Student: The target is a plant adenylate kinase, with this sequence: MFTCLLIGGPGSGKGTQCAKIVETFGHVHLSAGELLRRELISNSECAAMILNTIKEGKIVPSEVTVKLIQKEMESIDNHKFLIDGFPRNEENRKAFEKIIRADPDVVLFFDCPEEEMVKRVLNRNEGRVDDNKETVKKRLEVFYASHLPVINYYSQKGKLYKIEAVGTEDEIFERVRPVFAAFEV

The starting binder is a nanobody: EVQLVESGGGLVQAGGSLRLSCAASGFNVSSYAMDWYRQAPGKQRVVVASISKDDKTLYSNSVKGRFTISRDNAKNTVYLQMNSLKPEDTAVYYCAADRDEDYYEIYIYWGQGTQVTVSS

Backbone model:
């Protein structure tokens, strides 16, 4: 089993690079957000709990998210996984280690200067009405506050690979490729 | 300021059709996951349809094949086309936006809701 965790803030290009990794190396893309959304629409008891948590303005319990990831991983024959949108904080990281009972093989961090991320978000033609510099900067502050302890943890374990997420999509992918080539024979 | 305003609800006979509209302001509907929820009397609010930023759609089993979610980015509006309506579809329908699709913070912005009543 191979597991790669993806970390990157809004405007970092994480989604584009995820698609390129899947296309090039054949990893199975697991999106925590998509798994949560699929669970919500299923109207299960778990979905009811998730909805109540969200209505109270609380974050979905990490164990719920990790169990959804585990269930999807167990249902798939190809065990080369690329996990997107997770972990977001220390609680997520601890729950992953407790439930999956294994460290990830790779943690990719798409490192992009704040001003470049702000520029990319504002220039996407997606949000001129509600995407302003102040709102995007606040999203980035939340991102770093929650993710930095996770990044530091995996850096100290030698699992973190920082990708300079500046330049074209192809230039960035050429920095990603060697990380995955080292794990593919 | 984010606002979602639903319209198009009303009284309809079983087997009939309605089209709900959700006009958004304060953000672009193209930039967020957009959902339709419903809440029947005495029941919990549940998701019935969802459309991602990439136009991927999901439907609950109770509405699959009968309801269609779509959006018009030029009008900044999300729609729910409801066909073959049944009395169990009677509910208040809410438009919702997930502000942070990357799940860094889960915020759902709600509309006021529009009543749909399906008579037998």
């Amino acid at each position: 089993m191979f597991t790669c965790l993806l970390i990157g803030g809004p405007g970092s290009g994480k989604g584009t690079q995820c698609a390129k990794i899947v296309e090039t190396f054949g990893h199975v893309h697991l999106s925590a957000g998509e798994l949560l959304r699929r669970e919500l629409i299923s109207n299960s008891e778990c979905a009811a709990m998730i909805l109540n948590t969200i209505k109270e303005g609380k974050i979905v319990p990490s164990e719920v998210t990790v169990k959804l990831i585990q269930k999807e991983m167990e249902s798939i024959d190809n065990h080369k996984f690329l996990i997107d949108g997770f972990p977001r904080n220390e609680e997520n990281r601890k729950a992953f280690e407790k439930i999956i009972r294994a460290d990830p093989d790779v943690v990719l961090f798409f490192d992009c200067p704040e001003e470049e991320m702000v520029k990319r978000v504002l220039n996407r033609n997606e949000g001129r009405v509600d995407d302003n510099k102040e709102t995007v900067k606040k999203r980035l502050e939340v991102f770093y506050a929650s993710h930095l302890p996770v990044i530091n943890y995996y850096s100290q374990k030698g699992k973190l690979y920082k990708i300079e997420a500046v330049g074209t999509e192809d230039e960035i992918f050429e920095r990603v490729r060697p990380v995955f080539a080292a794990f593919e024979v | 300021e984010v606002q979602l305003v639903e319209s198009g609800g009303g009284l309809v006979q079983a087997g009939g059709s309605l089209r709900l509209s959700c006009a958004a302001s304060g953000f672009n509907v193209s930039s967020y996951a957009m959902d339709w929820y419903r809440q029947a009397p005495g029941k919990q609010r549940v998701v019935v349809a969802s459309i991602s930023k990439d136009d991927k759609t999901l439907y609950s089993n109770s509405v699959k094949g009968r309801f269609t979610i779509s959006r018009d980015n030029a009008k900044n509006t999300v729609y729910l086309q409801m066909n073959s309506l049944k009395p169990e579809d009677t509910a208040v329908y809410y438009c919702a936006a997930d502000r942070d699709e990357d799940y860094y913070e889960i915020y759902i912005y709600w509309g006021q809701g529009t009543q749909v009543t399906v008579s037998s």

Where do they meet?

Tutor: All structures and binding effects here are computed, not measured, and numbering runs sequentially along each chain, without an antibody scheme. The target's Arg37 meets the binder's Asp35, Ser50, Leu58 and Asp98. Target Ile41, Leu51 and Ile54 offer a hydrophobic surface, while the binder's CDR1 touches target Glu126 and its CDR3 reaches target Arg88.

Student: Does the variant with D35A, L58M and D102I weaken or strengthen the predicted association?

Tutor: It does neither. The binder's Met58 covers target Arg37, Arg38 and Ile41 as leucine does, and its Ile102 rests on target Arg139. Ala35 cannot keep the salt bridge to Arg37, but binder Asp100 gains one with target Arg88, so the effects may cancel.

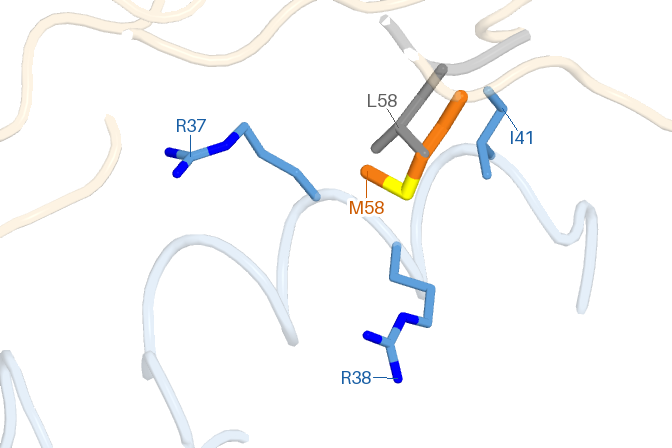
L58M beside target Arg37, Arg38 and Ile41, with the old side chain gray, the new one orange and target residues blue. Dashes in these pictures mark polar contacts in a single prediction; the description keeps to bonds found in a majority of the models.

Student: Could N28T, D102G and Y104G together boost the computed affinity?

Tutor: No, it likely stays level. Binder residue 28 moves from target Glu126 to Gly127, and residue 104 trades packing on target Phe143 and His147 for a backbone hydrogen bond with Val60. Residue 102 remains marginal.

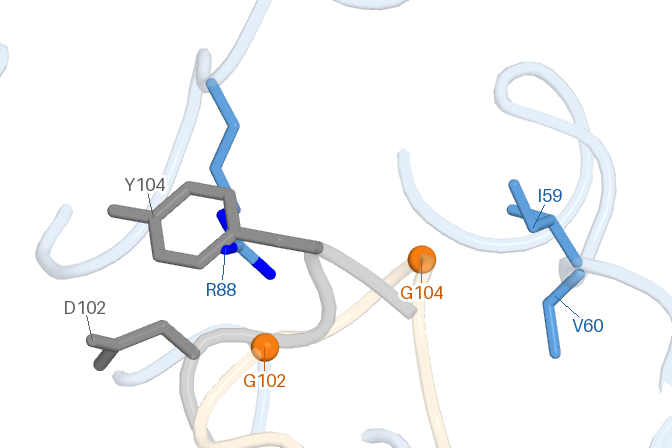
Y104G and D102G near target Ile59, Val60 and Arg88, with the old binder overlaid on the new pose.

Student: Will Y104G alone let the modelled binder engage more strongly?

Tutor: No, about as strongly. The ring's contacts with target Phe143 and His147 disappear, which suggests they contribute little overall.

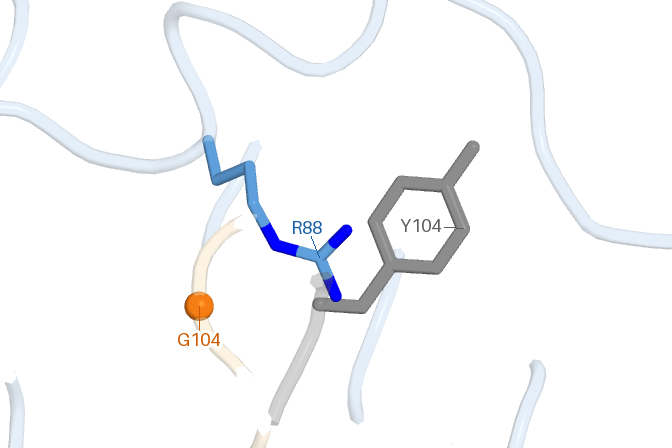
Y104G near target Arg88, with the old binder overlaid on the new pose.

Student: Might N28T alone be expected to bind more poorly?

Tutor: No; binding should be similar. Threonine gives up asparagine's hydrogen bond to the backbone of target Glu126 and only grazes that loop, so the bond appears dispensable.

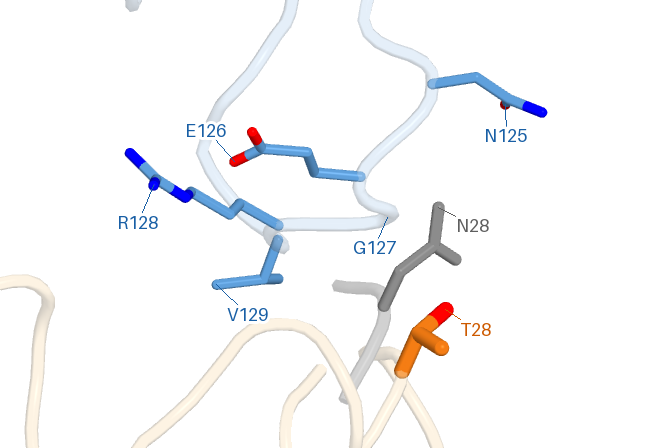
N28T beside the target loop from Asn125 to Val129.

Student: Does Y104V weaken or strengthen the predicted association?

Tutor: Neither. Valine loses the packing on target Phe143 and His147, and the pose shifts, parting binder Asp35 from target Arg37. The starting design remains the baseline.

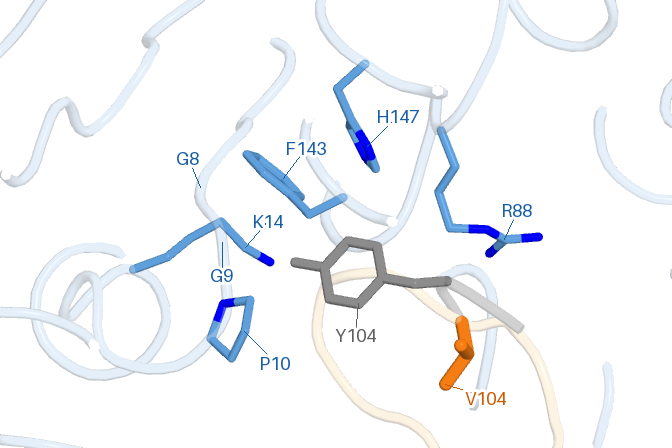
Y104V with target Pro10, Arg88, Phe143 and His147.

Student: Could K56R, T57I and E105R boost the modelled affinity?

Tutor: Yes, they likely boost it, and this variant becomes the baseline. Binder Arg56 keeps the salt bridge to target Glu34 and adds a hydrogen bond from its backbone to target Arg37. Binder Ile57 has no stable contact, and Arg105 only brushes the target. Arg37 also loses its salt bridges with binder Asp35 and Asp98. No single mutation can take the credit.

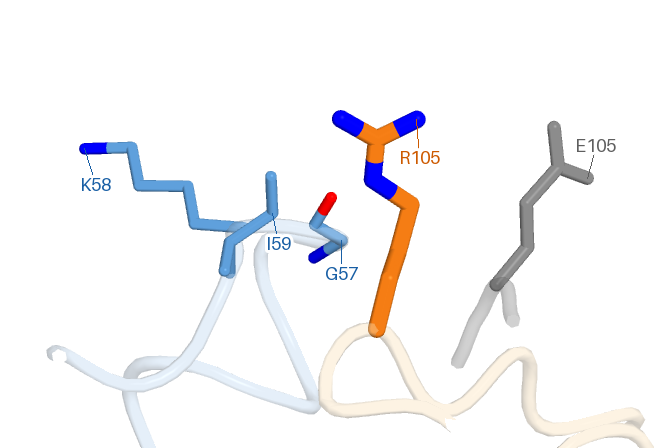
E105R near target Gly57, Lys58 and Ile59, with the old binder overlaid on the new pose.

Student: Will S31G give stronger predicted engagement?

Tutor: No, about the same. The binder's Ser31 hydrogen-bonds to target Glu126 and Arg128, whereas glycine hardly reaches Arg128, so these bonds also seem optional.

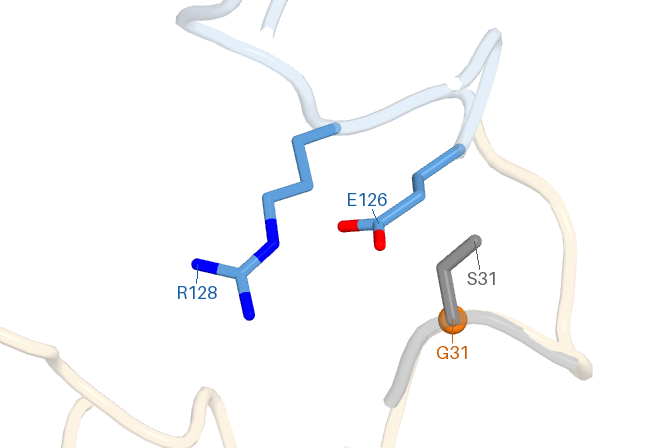
S31G beside target Glu126 and Arg128.

Student: Might the D98L variant be expected to bind more poorly?

Tutor: No; it should bind better, and D98L joins the baseline. Binder Asp98 has no lasting target partner by now, and leucine only skims target Leu40. Removing an unpaired charge near a hydrophobic surface may help, though the contacts alone do not explain the gain.

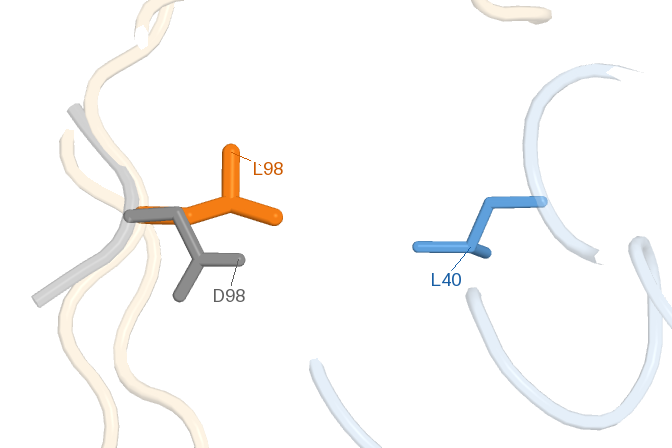
D98L beside target Leu40.

Student: Does R56Q weaken or strengthen the computed association?

Tutor: It does neither. The hydrogen bond to target Arg37 comes from the binder's backbone, and glutamine preserves it.

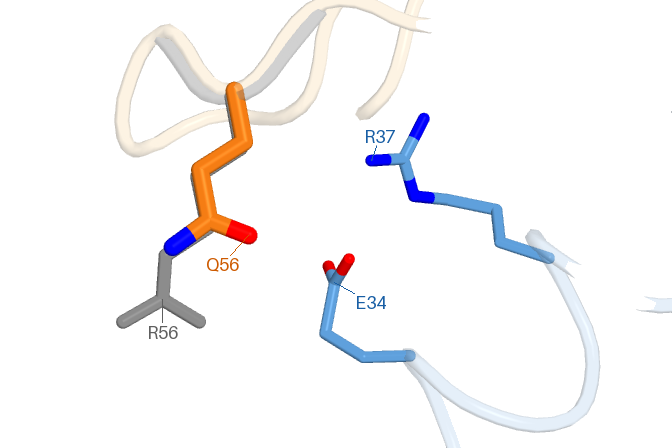
R56Q with target Glu34 and Arg37.

Student: Could N28R raise the predicted affinity?

Tutor: No, binding likely stays level. Arginine still lies against target Gly127 but loses asparagine's hydrogen bonds to that loop, again suggesting a tolerant position.

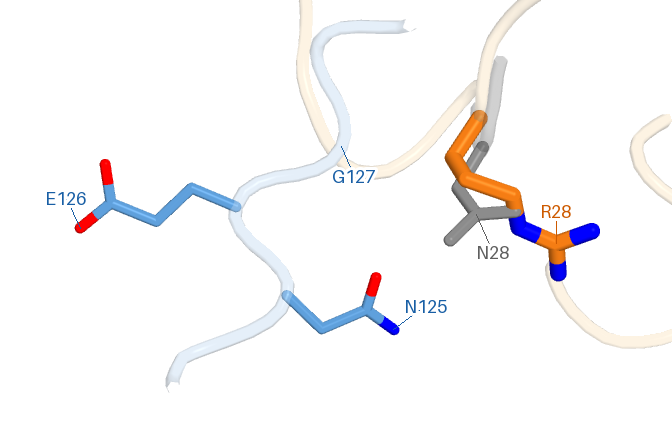
N28R beside target Asn125, Glu126 and Gly127.

Student: Will Y32F let the modelled binder hold on more strongly?

Tutor: No, about as strongly. Removing the hydroxyl costs a hydrogen bond to the backbone of target Val129, but the ring stays against target Arg128.

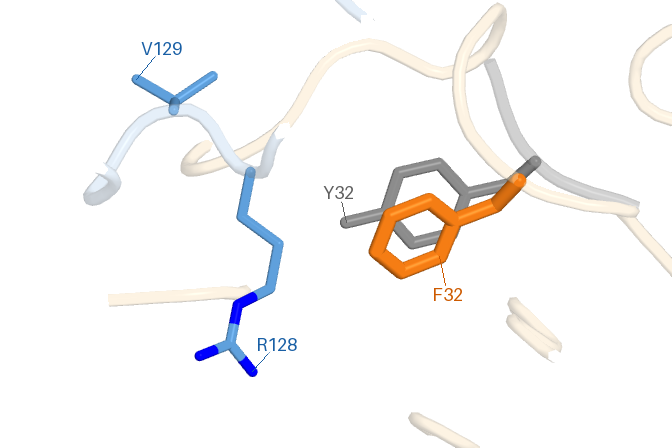
Y32F with target Arg128 and Val129.

Student: Might a variant with S31H, L58Y and I108F be expected to bind more poorly?

Tutor: Yes, much poorer binding is expected. Binder His31 leaves target Glu126 for Arg128, and Phe108 adds contact with target Leu51. The binder's Tyr58 hydrogen-bonds to target Glu34 but no longer covers Arg37, which also loses its bond to the binder's Arg56 backbone. The larger ring may disturb that region, but the mutations are not separated.

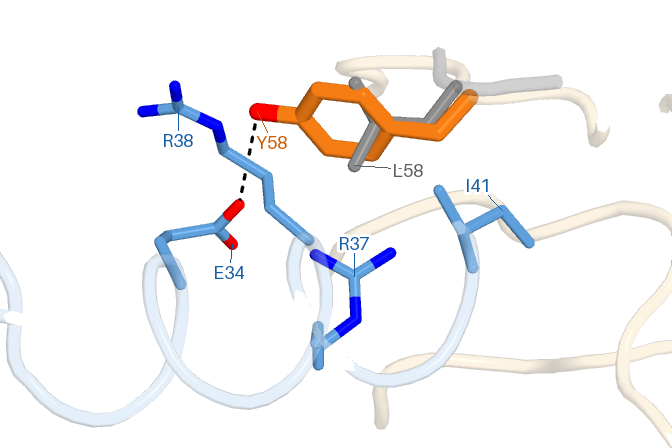
L58Y among target Glu34, Arg37, Arg38 and Ile41.

Student: Does I106M weaken or strengthen the predicted association?

Tutor: Neither. Methionine keeps the hydrophobic contact with target Ile54 and also reaches Leu36, while CDR1 rearranges its hydrogen bonds. The baseline is unchanged.

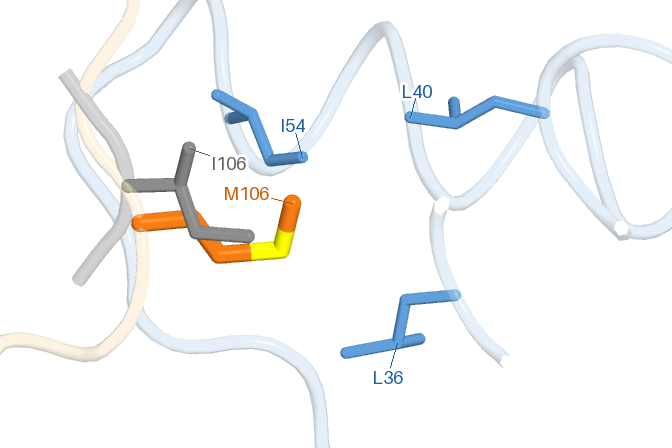
I106M with target Leu36, Leu40 and Ile54.

Student: Could Y104G boost the computed affinity of the current baseline?

Tutor: Yes, it likely does, and it is carried forward. In this background the binder's Tyr104 sits against target Phe86, Arg88 and Asn92, hydrogen-bonding to the backbone of Gly85 and Phe86. Glycine only grazes target Ile59 and Arg88, so added contact is not the explanation. Perhaps the loop settles more easily without the ring. The same mutation is neutral in the starting design, so context matters.

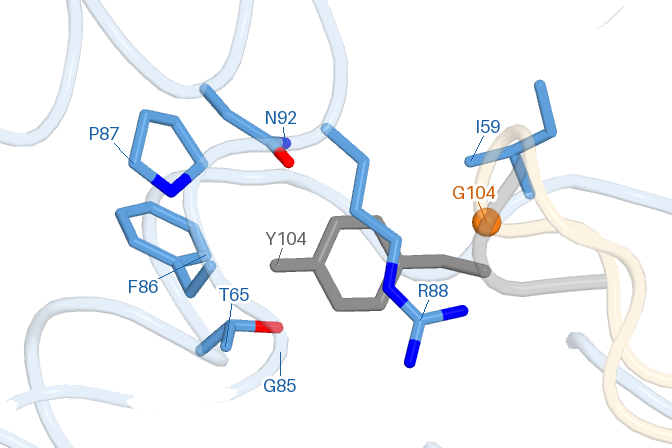
Y104G with target Ile59, Gly85, Phe86, Arg88 and Asn92.

Student: Will S50W, D102Y and G104W give stronger predicted engagement?

Tutor: No, far weaker. Binder Trp50 replaces serine's hydrogen bond to target Arg37 with packing, Tyr102 meets target Val142, and Trp104 meets target Ala32, Thr65 and Arg88. Although Arg37 gains other partners, it loses binder Arg56 and Leu58, and binder Glu101 loses its backbone bond to Arg88. Together, the large rings may crowd the interface.

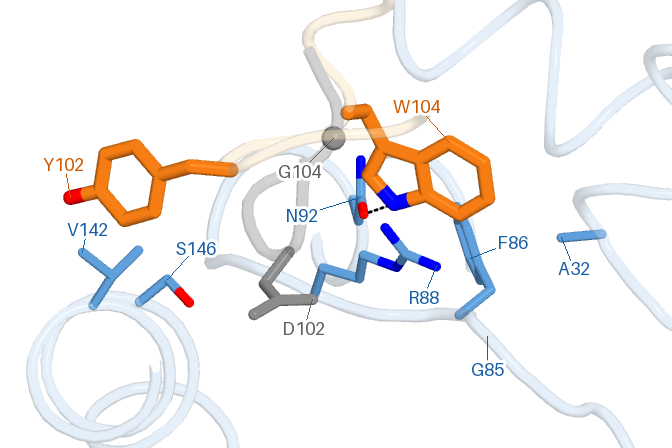
G104W and D102Y with target Ala32, Arg88 and Val142.

Student: Might I57E, L58W and D102W be expected to make binding poorer?

Tutor: Yes, it should be far poorer. Binder Trp58 keeps target Ile41 but loses Arg37 and Arg38, and the binder's Arg56 backbone again lets go of Arg37. Its Trp102 lies on target Arg139, while Glu57 finds no stable partner. Bulk at position 58 is a plausible cause, though not an isolated one.

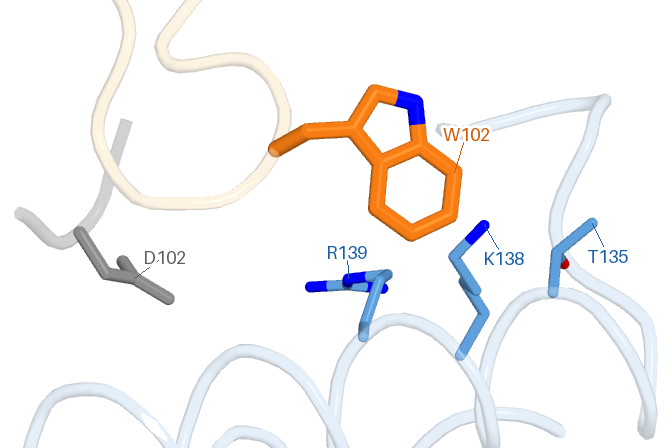
D102W near target Thr135, Lys138 and Arg139, with the old binder overlaid on the new pose.

Student: Does Y59W weaken or strengthen the modelled association?

Tutor: It is predicted to weaken it. Either ring makes only glancing contact with target Ile41, so the contacts leave this loss unexplained.

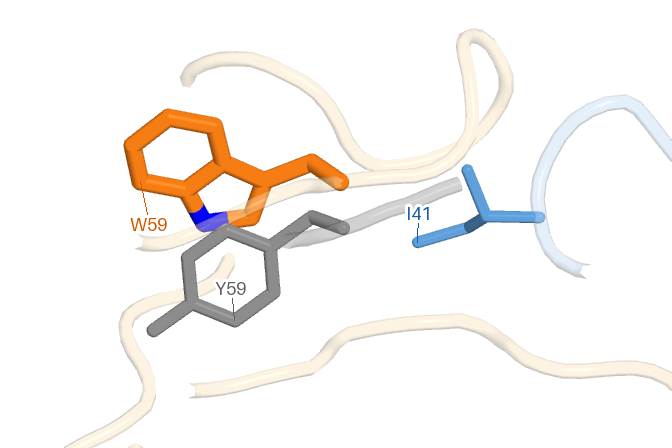
Y59W beside target Ile41.

Student: Could R99K boost the predicted affinity?

Tutor: No, it likely stays level. Lysine loses the salt bridge to target Asp130 and still places a positive charge near target Arg128. A new bond from the binder's Asp100 backbone to Arg128 may compensate.

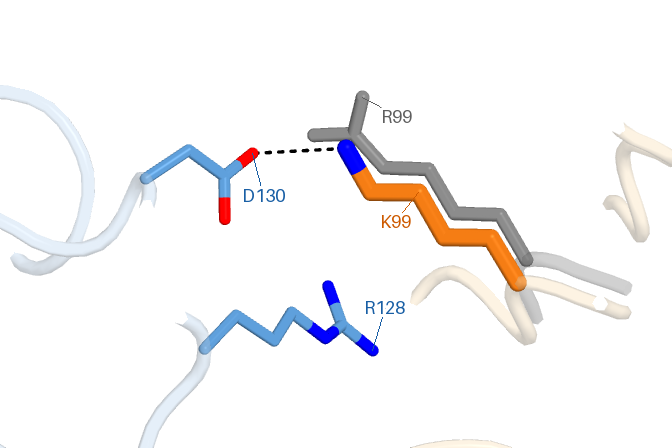
R99K with target Arg128 and Asp130.

Student: Which design comes out best overall?

Tutor: The one carrying K56R, T57I, D98L, Y104G and E105R. It is predicted to bind far better than the start, with moderate confidence in its modelled interface. Its sequence is: EVQLVESGGGLVQAGGSLRLSCAASGFNVSSYAMDWYRQAPGKQRVVVASISKDDRILYSNSVKGRFTISRDNAKNTVYLQMNSLKPEDTAVYYCAALRDEDYGRIYIYWGQGTQVTVSS

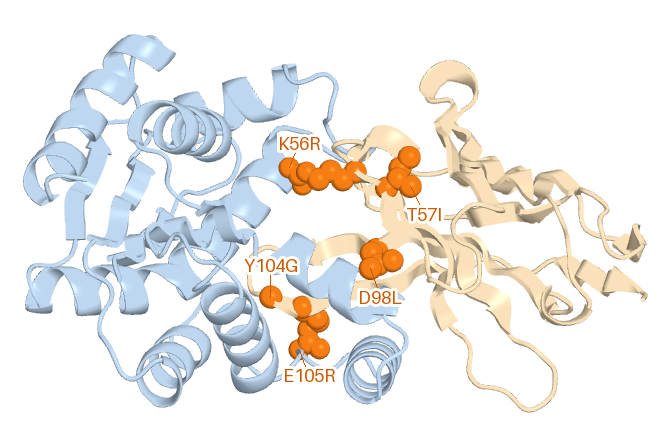
The final complex, with the target pale blue, the binder pale orange and side chains that differ from the start as orange spheres.

Student: What does this target want from a binder?

Tutor: The predictions favor a close fit between CDR2 and target Arg37: a small hydrogen-bonding Ser50, a backbone bond from position 56, and an aliphatic residue such as Leu58 spanning target Arg37, Arg38 and Ile41. They also favor hydrophobic cover, with binder Val47 on target Leu40 and Ile41, Tyr37 on target Leu51, and Ile106 and Ile108 on target Ile54.

In the final CDR3, Asp100 pairs with target Arg88, and the predictions prefer leucine to aspartate at 98 and glycine to tyrosine at 104. CDR1 tolerates the loss of individual hydrogen bonds. The predictions argue against tryptophan at binder position 59, and against adding several bulky aromatics at once when one falls at 50 or 58: each such variant loses the backbone bond to target Arg37 and fares far worse.